Biochemist: How does our starting design, a 94-residue minibinder, sit on its target, a bacterial MOSC domain-containing protein?

Target: MSAGTLKQIAIRHESRAPMEELTQADITVEGGVTGDYRGKLLKKRQVTVLSAEAWALACAEVGEALPWTIRRSNLLVEGISLQGTVGQLLHVGDAILKISGETTPCQRMEEAQSGLLLALEPDYRGGVLCTVIQSGQATIGDAVTLEVNLKES

Starting design: MLLKDSPEYKKELKKAKKEIIKYFKKHGLSLKKAYKLINKLQKKVEKVDVDADADEFFDRVLGPNFDDDDDDLLEVAIILYFAMEKVREKIKSQ

In silico complex, binder last:
């Protein structure tokens, strides 16, 4: 068994909006997670993905059980490692994402919790940036898998 | 050719700055922060080529490793991007 699971989905409709959690979303080449305001413009960063295990490790290091939405990521995945995955394809439900880079957590994380910025530094704990390669629907509970993209290693 | 060398640059930049201030006022945010971000990102915009696409623009203005959960930084950059698109449209129509 090498499949992970999509645990949660979140968007924000505009700058400064609170994160809105969804049970299902359309993920599109044109706009990322539908309803999220950033996906039409930031093609390398259309969708952000956070590992539940990595988030839990960061929280343990700072001694607080912080909600994942503090990171402001779009997708929370469980049972799959994101470390070192730049260039790989991430299958989420019917959508296919290309991992385009590691996120770089900003001072907002340290403002949320002392020590959180440093705790997110190792092992891609802050998550990954993705570009949507194939549009599709994603639902909480869907399988999440990684595919090595030999074309773009 | 840099965006800043276009005749329309100063006009569109001025409009963008007003829009950024309006955003900060709307959200009750510090205007000191607004001017700090405007100054910081304007210096980056001045180095952007007229042929830069959106990815190149945001990479230059925000840096390749910025965290996209900074809503105020992103909003300032997005407002500047659309202002510079208007500059580009004017250049292309000539």
């Amino acid at each position: 068994m090498s499949a992970g699971t999509l645990k949660q989905i979140a968007i924000r409709h505009e700058s400064r909006a609170p994160m809105e959690e969804l049970t299902q979303a359309d993920i599109t080449v044109e706009g990322g997670v539908t309803g999220d305001y950033r996906g039409k413009l930031l093609k390398k960063r259309q969708v952000t993905v956070l590992s539940a295990e990595a988030w839990a490790l960061a929280c343990a290091e700072v001694g607080e059980a912080l909600p994942w939405t503090i990171r402001r990521s779009n997708l929370l995945v469980e049972g799959i490692s994101l470390q070192g995955t730049v260039g790989q394809l991430l299958h989420v439900g019917d959508a296919i994402l290309k991992i385009s880079g590691e996120t770089t957590p900003c001072q907002r994380m340290e403002e949320a919790q002392s020590g959180l910025l440093l705790a997110l530094e190792p092992d891609y704990r802050g998550g990954v940036l993705c570009t949507v390669i194939q549009s599709g629907q994603a639902t909480i509970g869907d399988a999440v898998t990684l595919e090595v993209n030999l074309k773009e290693s | 050719m840099l965006l800043k060398d276009s005749p329309e640059y100063k006009k569109e930049l001025k409009k963008a700055k007003k829009e950024i201030i309006k955003y900060f006022k709307k959200h009750g945010l510090s205007l000191k922060k607004a001017y700090k971000l405007i100054n910081k990102l304007q210096k980056k915009v001045e180095k952007v080529d007229v042929d830069a696409d959106a990815d190149e623009f945001f990479d230059r203005v925000l840096g390749p490793n910025f965290d996209d959960d900074d809503d105020d930084l992103l909003e300032v950059a997005i407002i500047l991007y659309f202002a510079m698109e208007k500059v580009r449209e004017k250049i292309k129509s000539q």

Structural biologist: All structures and binding outcomes here are computed predictions, not measurements. The binder lays an acidic stretch, Asp67 to Asp72, against an arginine-rich surface made mostly of loops, forming salt bridges to the target's Arg12, Arg16, Arg71 and Arg72. Alongside, binder helices 3 and 4 cover the target's Leu41 and Leu42.

Biochemist: For the first round, tell me whether His27→Tyr affects binding.

Structural biologist: It doesn't appear to in the prediction. Either ring at this helix 1 position rests against the target's Arg16, so they probably do the same job. His27 stays.

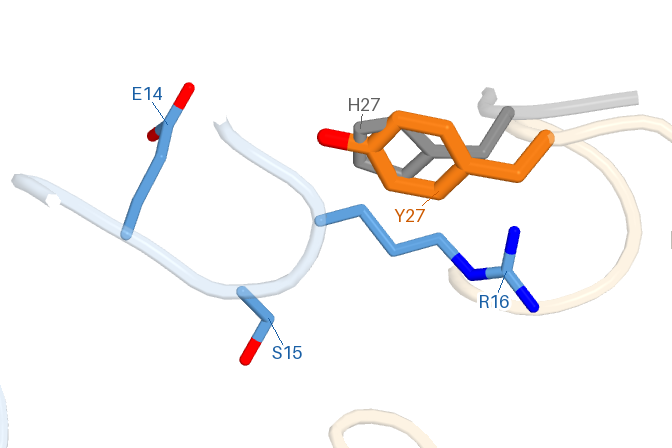
His27→Tyr near target Ser15 and Arg16, with the old side chain gray, the new one orange and target residues blue. The close-ups each come from a single predicted structure, whose polar contacts are dashed; a bond that most other predictions lack is treated as absent in the text.

Biochemist: Would Asp67→Ser hurt how the binder sticks?

Structural biologist: No, it's predicted to help, actually. In this loop, aspartate pairs its backbone with the target's Thr104 and hydrogen-bonds to the Cys106 backbone. Serine's hydroxyl reaches both backbones, and binder Asp68 gains a salt bridge to target Arg45. A small hydrogen-bond donor may fit better here. This design becomes the parent, the one we build on.

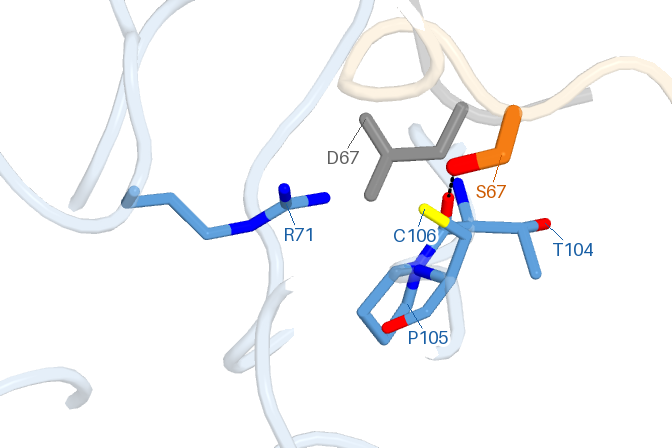
Asp67→Ser beside target Thr104, Pro105 and Cys106.

Biochemist: What's the binding outcome of Phe66→Leu?

Structural biologist: No meaningful shift is predicted. This loop residue keeps its backbone hydrogen bond to the target's Arg45, while its side chain moves from Arg45 to Lys44, apparently an even trade. The parent is unchanged.

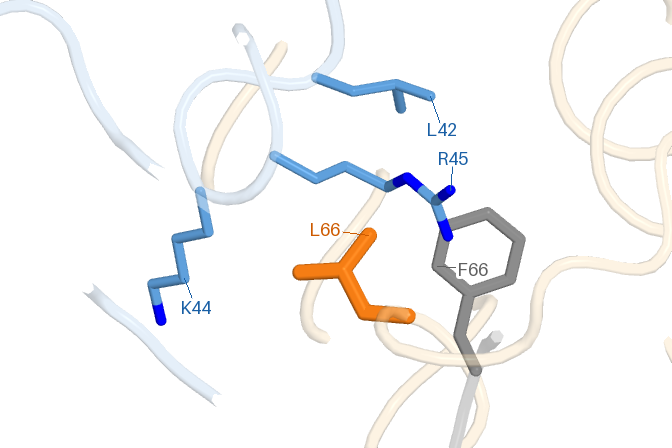
Phe66→Leu near target Lys44 and Arg45, with the old binder overlaid on the new pose.

Biochemist: Give me a call on Phe66→Tyr: keep, cut, or indifferent?

Structural biologist: Keep; predicted binding improves. Tyrosine preserves the packing and backbone bond with the target's Arg45 and adds a side-chain hydrogen bond to it. That hydroxyl, which phenylalanine and leucine lack, plausibly explains the gain. The parent now carries Tyr66 and Ser67.

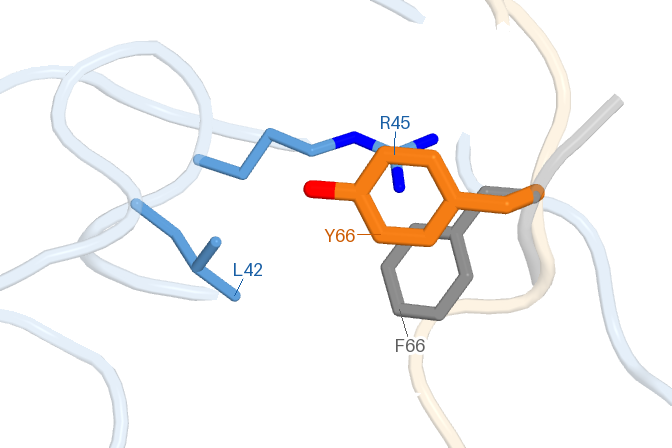
Phe66→Tyr beside target Leu42 and Arg45.

Biochemist: Does Ser67→Gln affect binding?

Structural biologist: It seems to: modelled binding weakens. Glutamine touches the target's Thr104 and Cys106 but loses serine's hydrogen bond to the Thr104 backbone, perhaps because its polar end reaches too far. Ser67 stays.

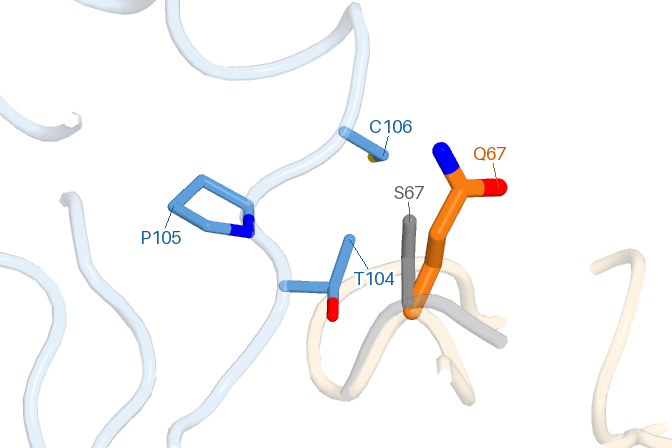
Ser67→Gln near target Thr104, Pro105 and Cys106.

Biochemist: Would Leu74→Arg hurt?

Structural biologist: Yes, it's predicted to hurt. This helix 4 position still touches the target's Leu42 and gains a hydrogen bond to Tyr37, but it now puts positive charge near target Arg12 and Arg38. Repulsion probably outweighs the new bond, and leucine remains.

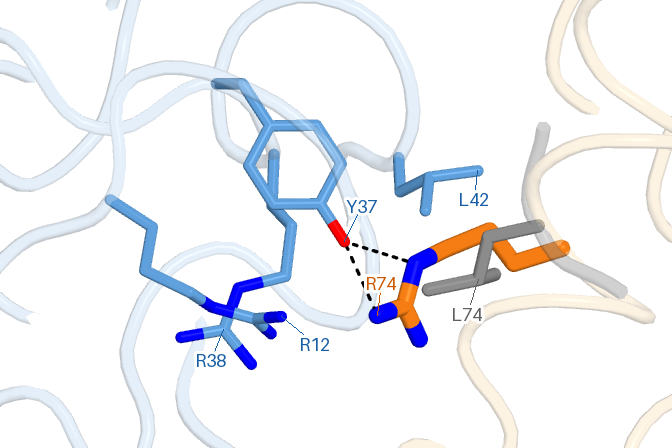
Leu74→Arg among target Arg12, Tyr37, Arg38 and Leu42.

Biochemist: What comes of Asp72→Gly?

Structural biologist: A large predicted reduction, so we drop it. Asp72, on helix 4, forms a salt bridge with the target's Arg16. Glycine removes the charge and may loosen the helix, but the mutant can't be placed reliably, so its contacts are unknown.

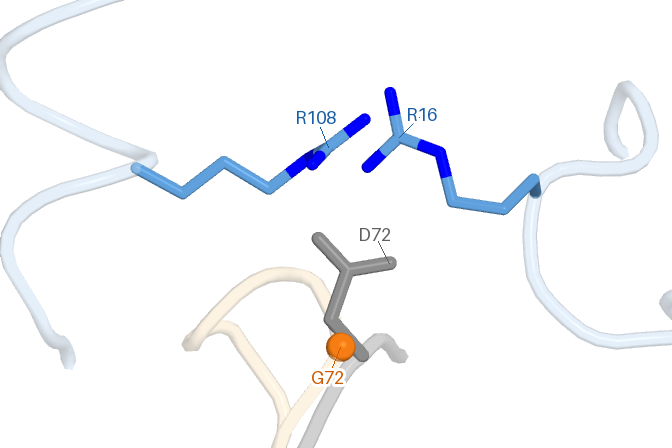
Asp72→Gly with target Arg16 and Arg108.

Biochemist: Your call on Tyr66→Gln?

Structural biologist: Cut; computed binding worsens. Tyrosine's packing and hydrogen bonds with the target's Arg45 give way to a backbone bond to target Thr103. Polarity alone seems insufficient; the ring may be what holds the hydroxyl in place.

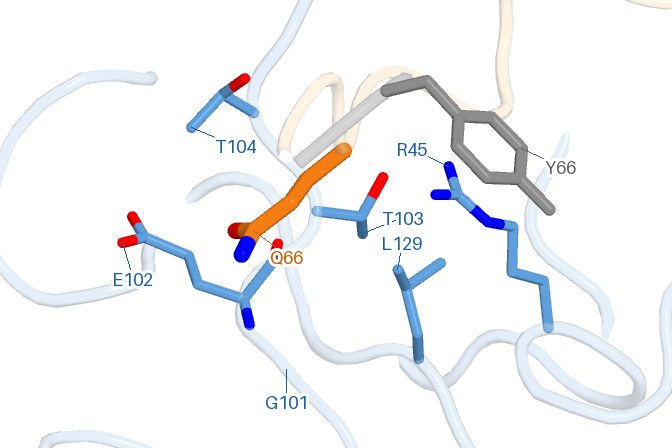
Tyr66→Gln near target Arg45 and Thr103, with the old binder overlaid on the new pose.

Biochemist: Tell me whether Ile78→Tyr affects binding.

Structural biologist: It seems to: predicted binding improves. Both residues lie against the target's Tyr37 and Leu41 from helix 4, so their partners alone don't explain it. Binder Ala54 and Asp55 gain contact with target Leu41 and Leu42 respectively, while binder Phe82 leaves Leu41. The larger ring may help this patch settle. Tyr78 joins Tyr66 and Ser67 in the parent.

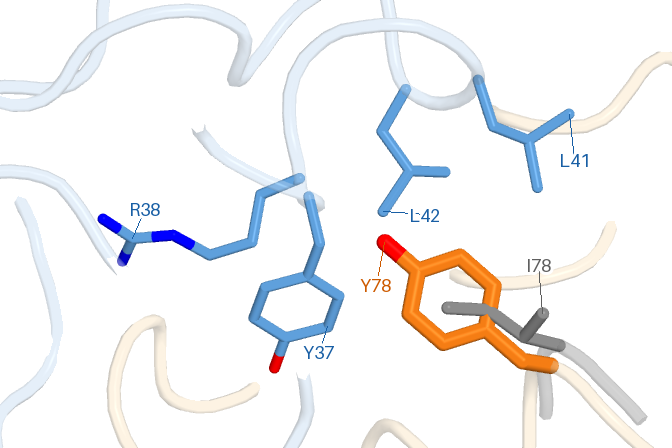
Ile78→Tyr beside target Tyr37, Leu41 and Leu42.

Biochemist: Would Asp68→Ala hurt how it sticks?

Structural biologist: Yes, it's predicted to hurt badly. In the parent, this loop aspartate forms a salt bridge with the target's Arg71, touches Thr103 and hydrogen-bonds to the Thr104 backbone. Alanine bonds only through its own backbone, to target Arg12 and Thr103, which apparently can't replace the carboxylate. Asp68 stays.

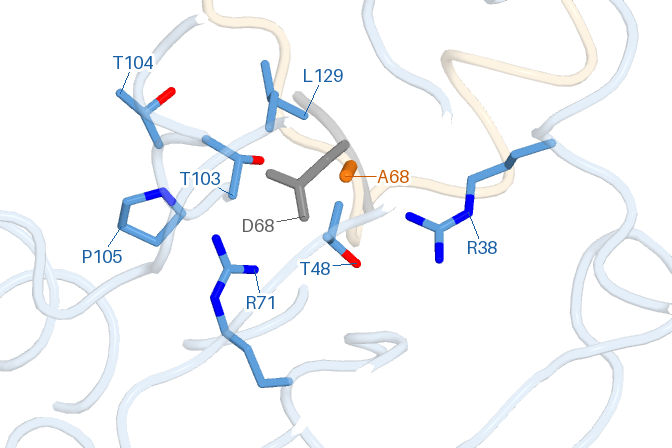
Asp68→Ala near target Arg38, Arg71, Thr103 and Thr104.

Biochemist: What's the outcome of Glu75→Leu?

Structural biologist: A large reduction in modelled binding. Leucine still touches the target's Ser15 from helix 4, but can't hydrogen-bond to it as glutamate does. Losing negative charge near a basic surface may add to the cost. We retain glutamate.

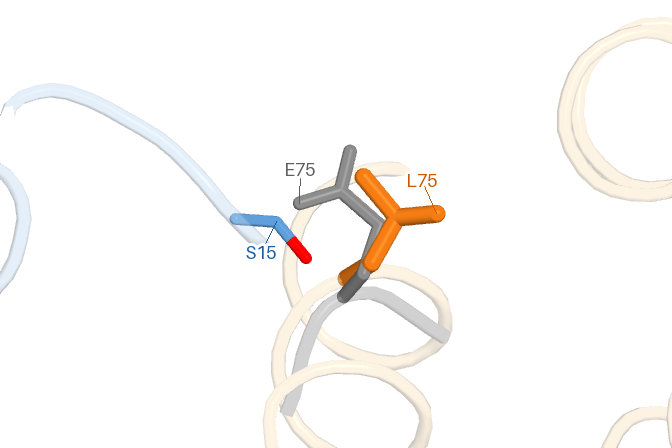
Glu75→Leu beside target Ser15.

Biochemist: Asp68→Ser: keep, cut, or indifferent?

Structural biologist: Cut; predicted binding worsens. Serine makes a backbone hydrogen bond to the target's Arg45, but gives up aspartate's links to Arg71 and Thr104. A hydroxyl seems a poor substitute for the charge.

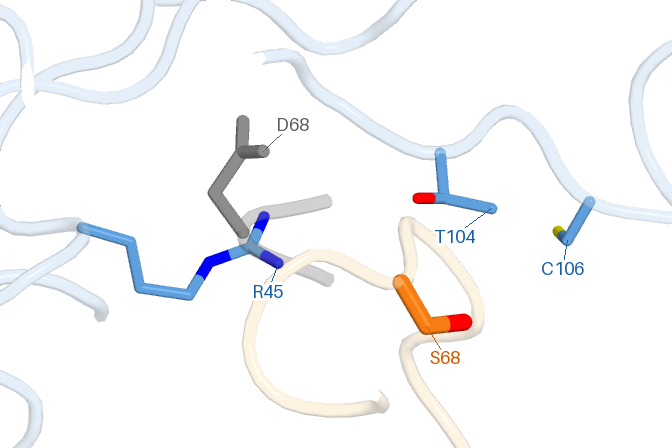
Asp68→Ser near target Arg45 and Thr104, with the old binder overlaid on the new pose.

Biochemist: Does Pro64→Asp affect binding?

Structural biologist: It seems to: computed binding weakens sharply. Proline's backbone accepts a hydrogen bond from the target's Arg45, whereas aspartate finds no lasting partner despite its charge. Proline's rigidity may shape the binder's loop, and it stays.

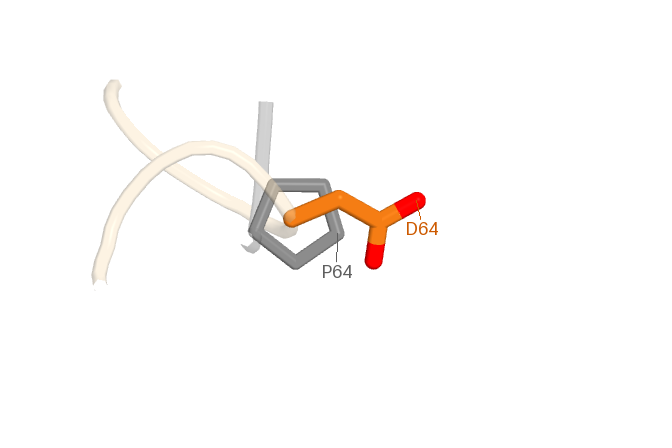
Pro64→Asp, with no target residue near enough to draw.

Biochemist: Would Leu74→Val hurt?

Structural biologist: Yes, that's the prediction, so leucine remains. In this parent it only grazes the target's Tyr37. Valine contacts target Arg38, while binder Asp68 loses its salt bridge to Arg71 and pairs with Arg45 instead. The cost may therefore be indirect, through a rearranged loop.

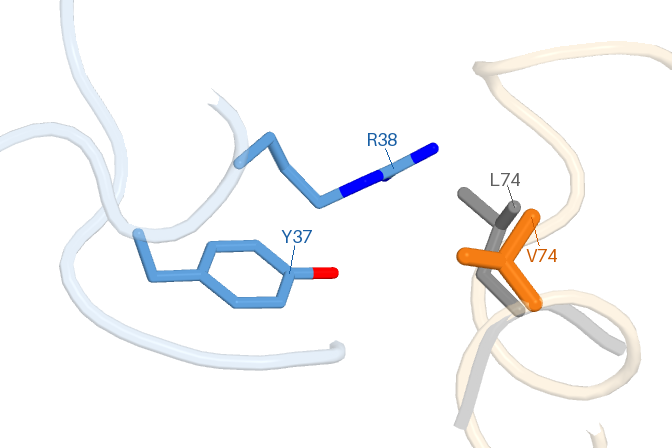
Leu74→Val beside target Tyr37 and Arg38.

Biochemist: What's the binding outcome of Ser67→Met?

Structural biologist: A predicted reduction. Methionine reaches the target's Thr48, Arg71, Thr103 and Leu129, but the binder shifts and serine's side-chain bond to target Thr104 is gone. As with glutamine, length seems to suit this spot poorly. We keep serine.

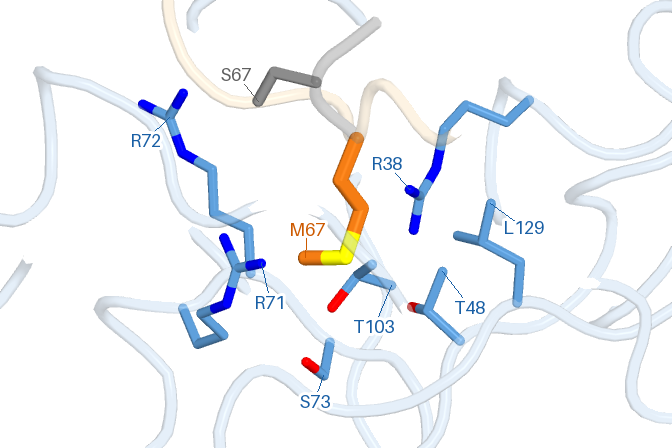
Ser67→Met among target Thr48, Arg71, Thr103 and Leu129.

Biochemist: Give me a call on Asn65→Ser.

Structural biologist: Cut; modelled binding worsens. Asparagine's backbone hydrogen-bonds to the target's Thr104, while serine merely brushes Thr104 and Arg45. Since the lost bond came from the backbone, the side chain may matter through the loop's shape.

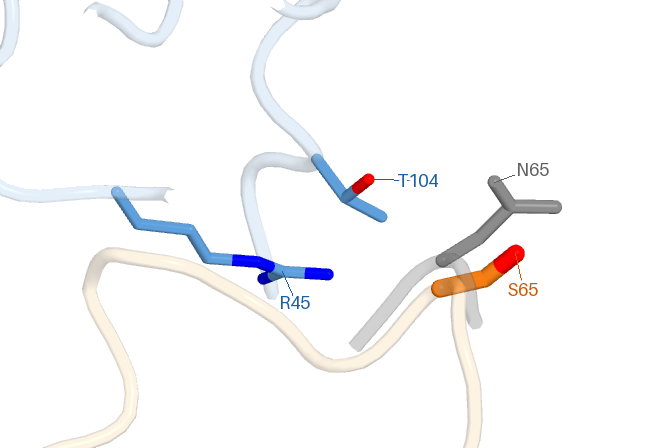
Asn65→Ser near target Arg45 and Thr104.

Biochemist: Tell me whether Asp68→Gln changes binding.

Structural biologist: It seems to: predicted binding weakens greatly. Glutamine keeps the backbone bond to the target's Arg38 and leans on Arg45 and Leu129, but loses the Arg71 salt bridge and the Thr104 bond. Together with alanine and serine, that suggests a need for the short, charged aspartate, which stays.

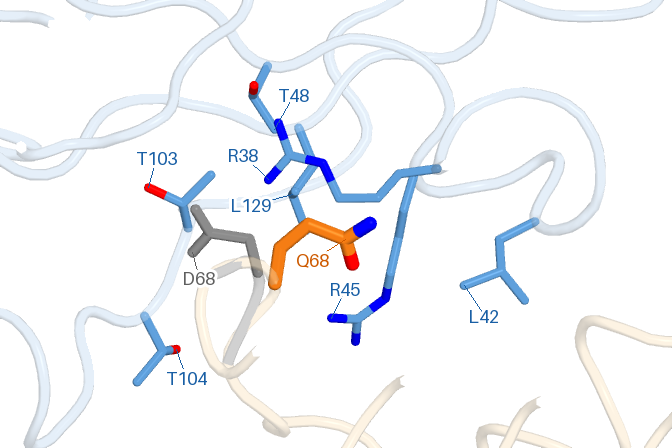
Asp68→Gln near target Arg38, Arg45, Thr104 and Leu129.

Biochemist: Would Phe58→Val hurt?

Structural biologist: Yes, it's expected to. From helix 3, phenylalanine spans the target's Leu41 and Leu42, while valine reaches only Leu42. Poorer hydrophobic cover is a likely cause, though the binder's loop also loses backbone bonds to target Arg45 and Thr104. Phe58 stays.

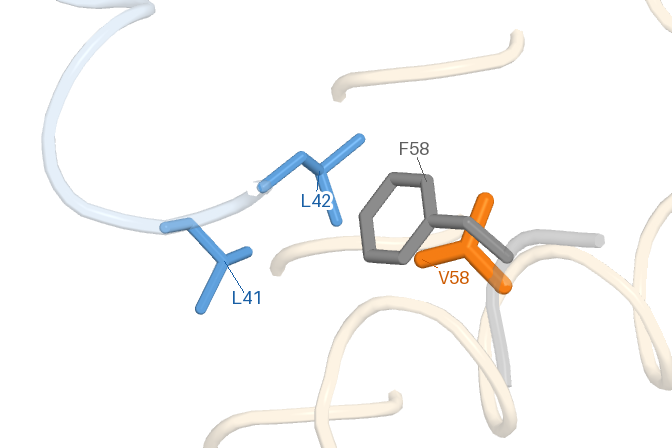
Phe58→Val beside target Leu41 and Leu42.

Biochemist: Which design ranks highest across the rounds?

Structural biologist: The one with Phe66→Tyr + Asp67→Ser + Ile78→Tyr. Its predicted binding is far better than the start's, and its interface is modelled with confidence.

Final design: MLLKDSPEYKKELKKAKKEIIKYFKKHGLSLKKAYKLINKLQKKVEKVDVDADADEFFDRVLGPNYSDDDDDLLEVAYILYFAMEKVREKIKSQ

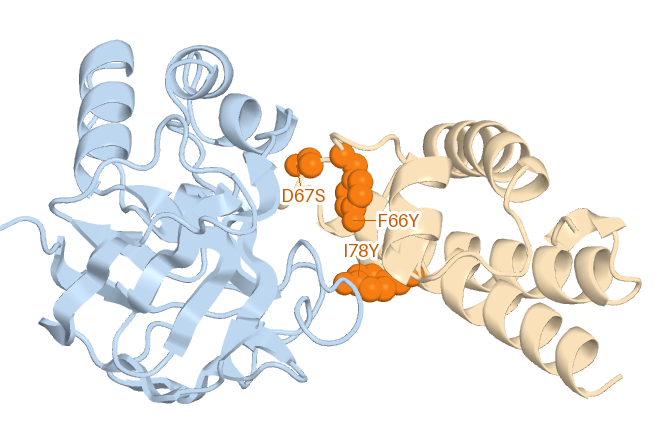
The final complex, with the target pale blue, the binder pale orange, and binder Tyr66, Ser67 and Tyr78 as orange spheres.

Biochemist: So what does this target want from a binder?

Structural biologist: The predictions favor precisely placed acids: binder Asp68 against target Arg71, Asp72 against Arg16, and Glu75 against Ser15. Binder Asp69 and Asp71 also form salt bridges, though no mutation tests them.

In the binder's loop, they favor Pro64 and Asn65, probably for shape, a hydroxyl-bearing ring at 66 for target Arg45, and a small hydrogen-bond donor at 67 for the target's Thr104 backbone. Around the target's Tyr37, Leu41 and Leu42, they prefer aromatics at binder positions 58 and 78, with leucine at 74.

They disfavor neutral replacements at 68, 72 and 75, long side chains at 67, arginine or valine at 74, and a smaller residue at 58. Nor is negative charge helpful everywhere on this basic surface: aspartate ranks below proline at 64 and below serine at 67.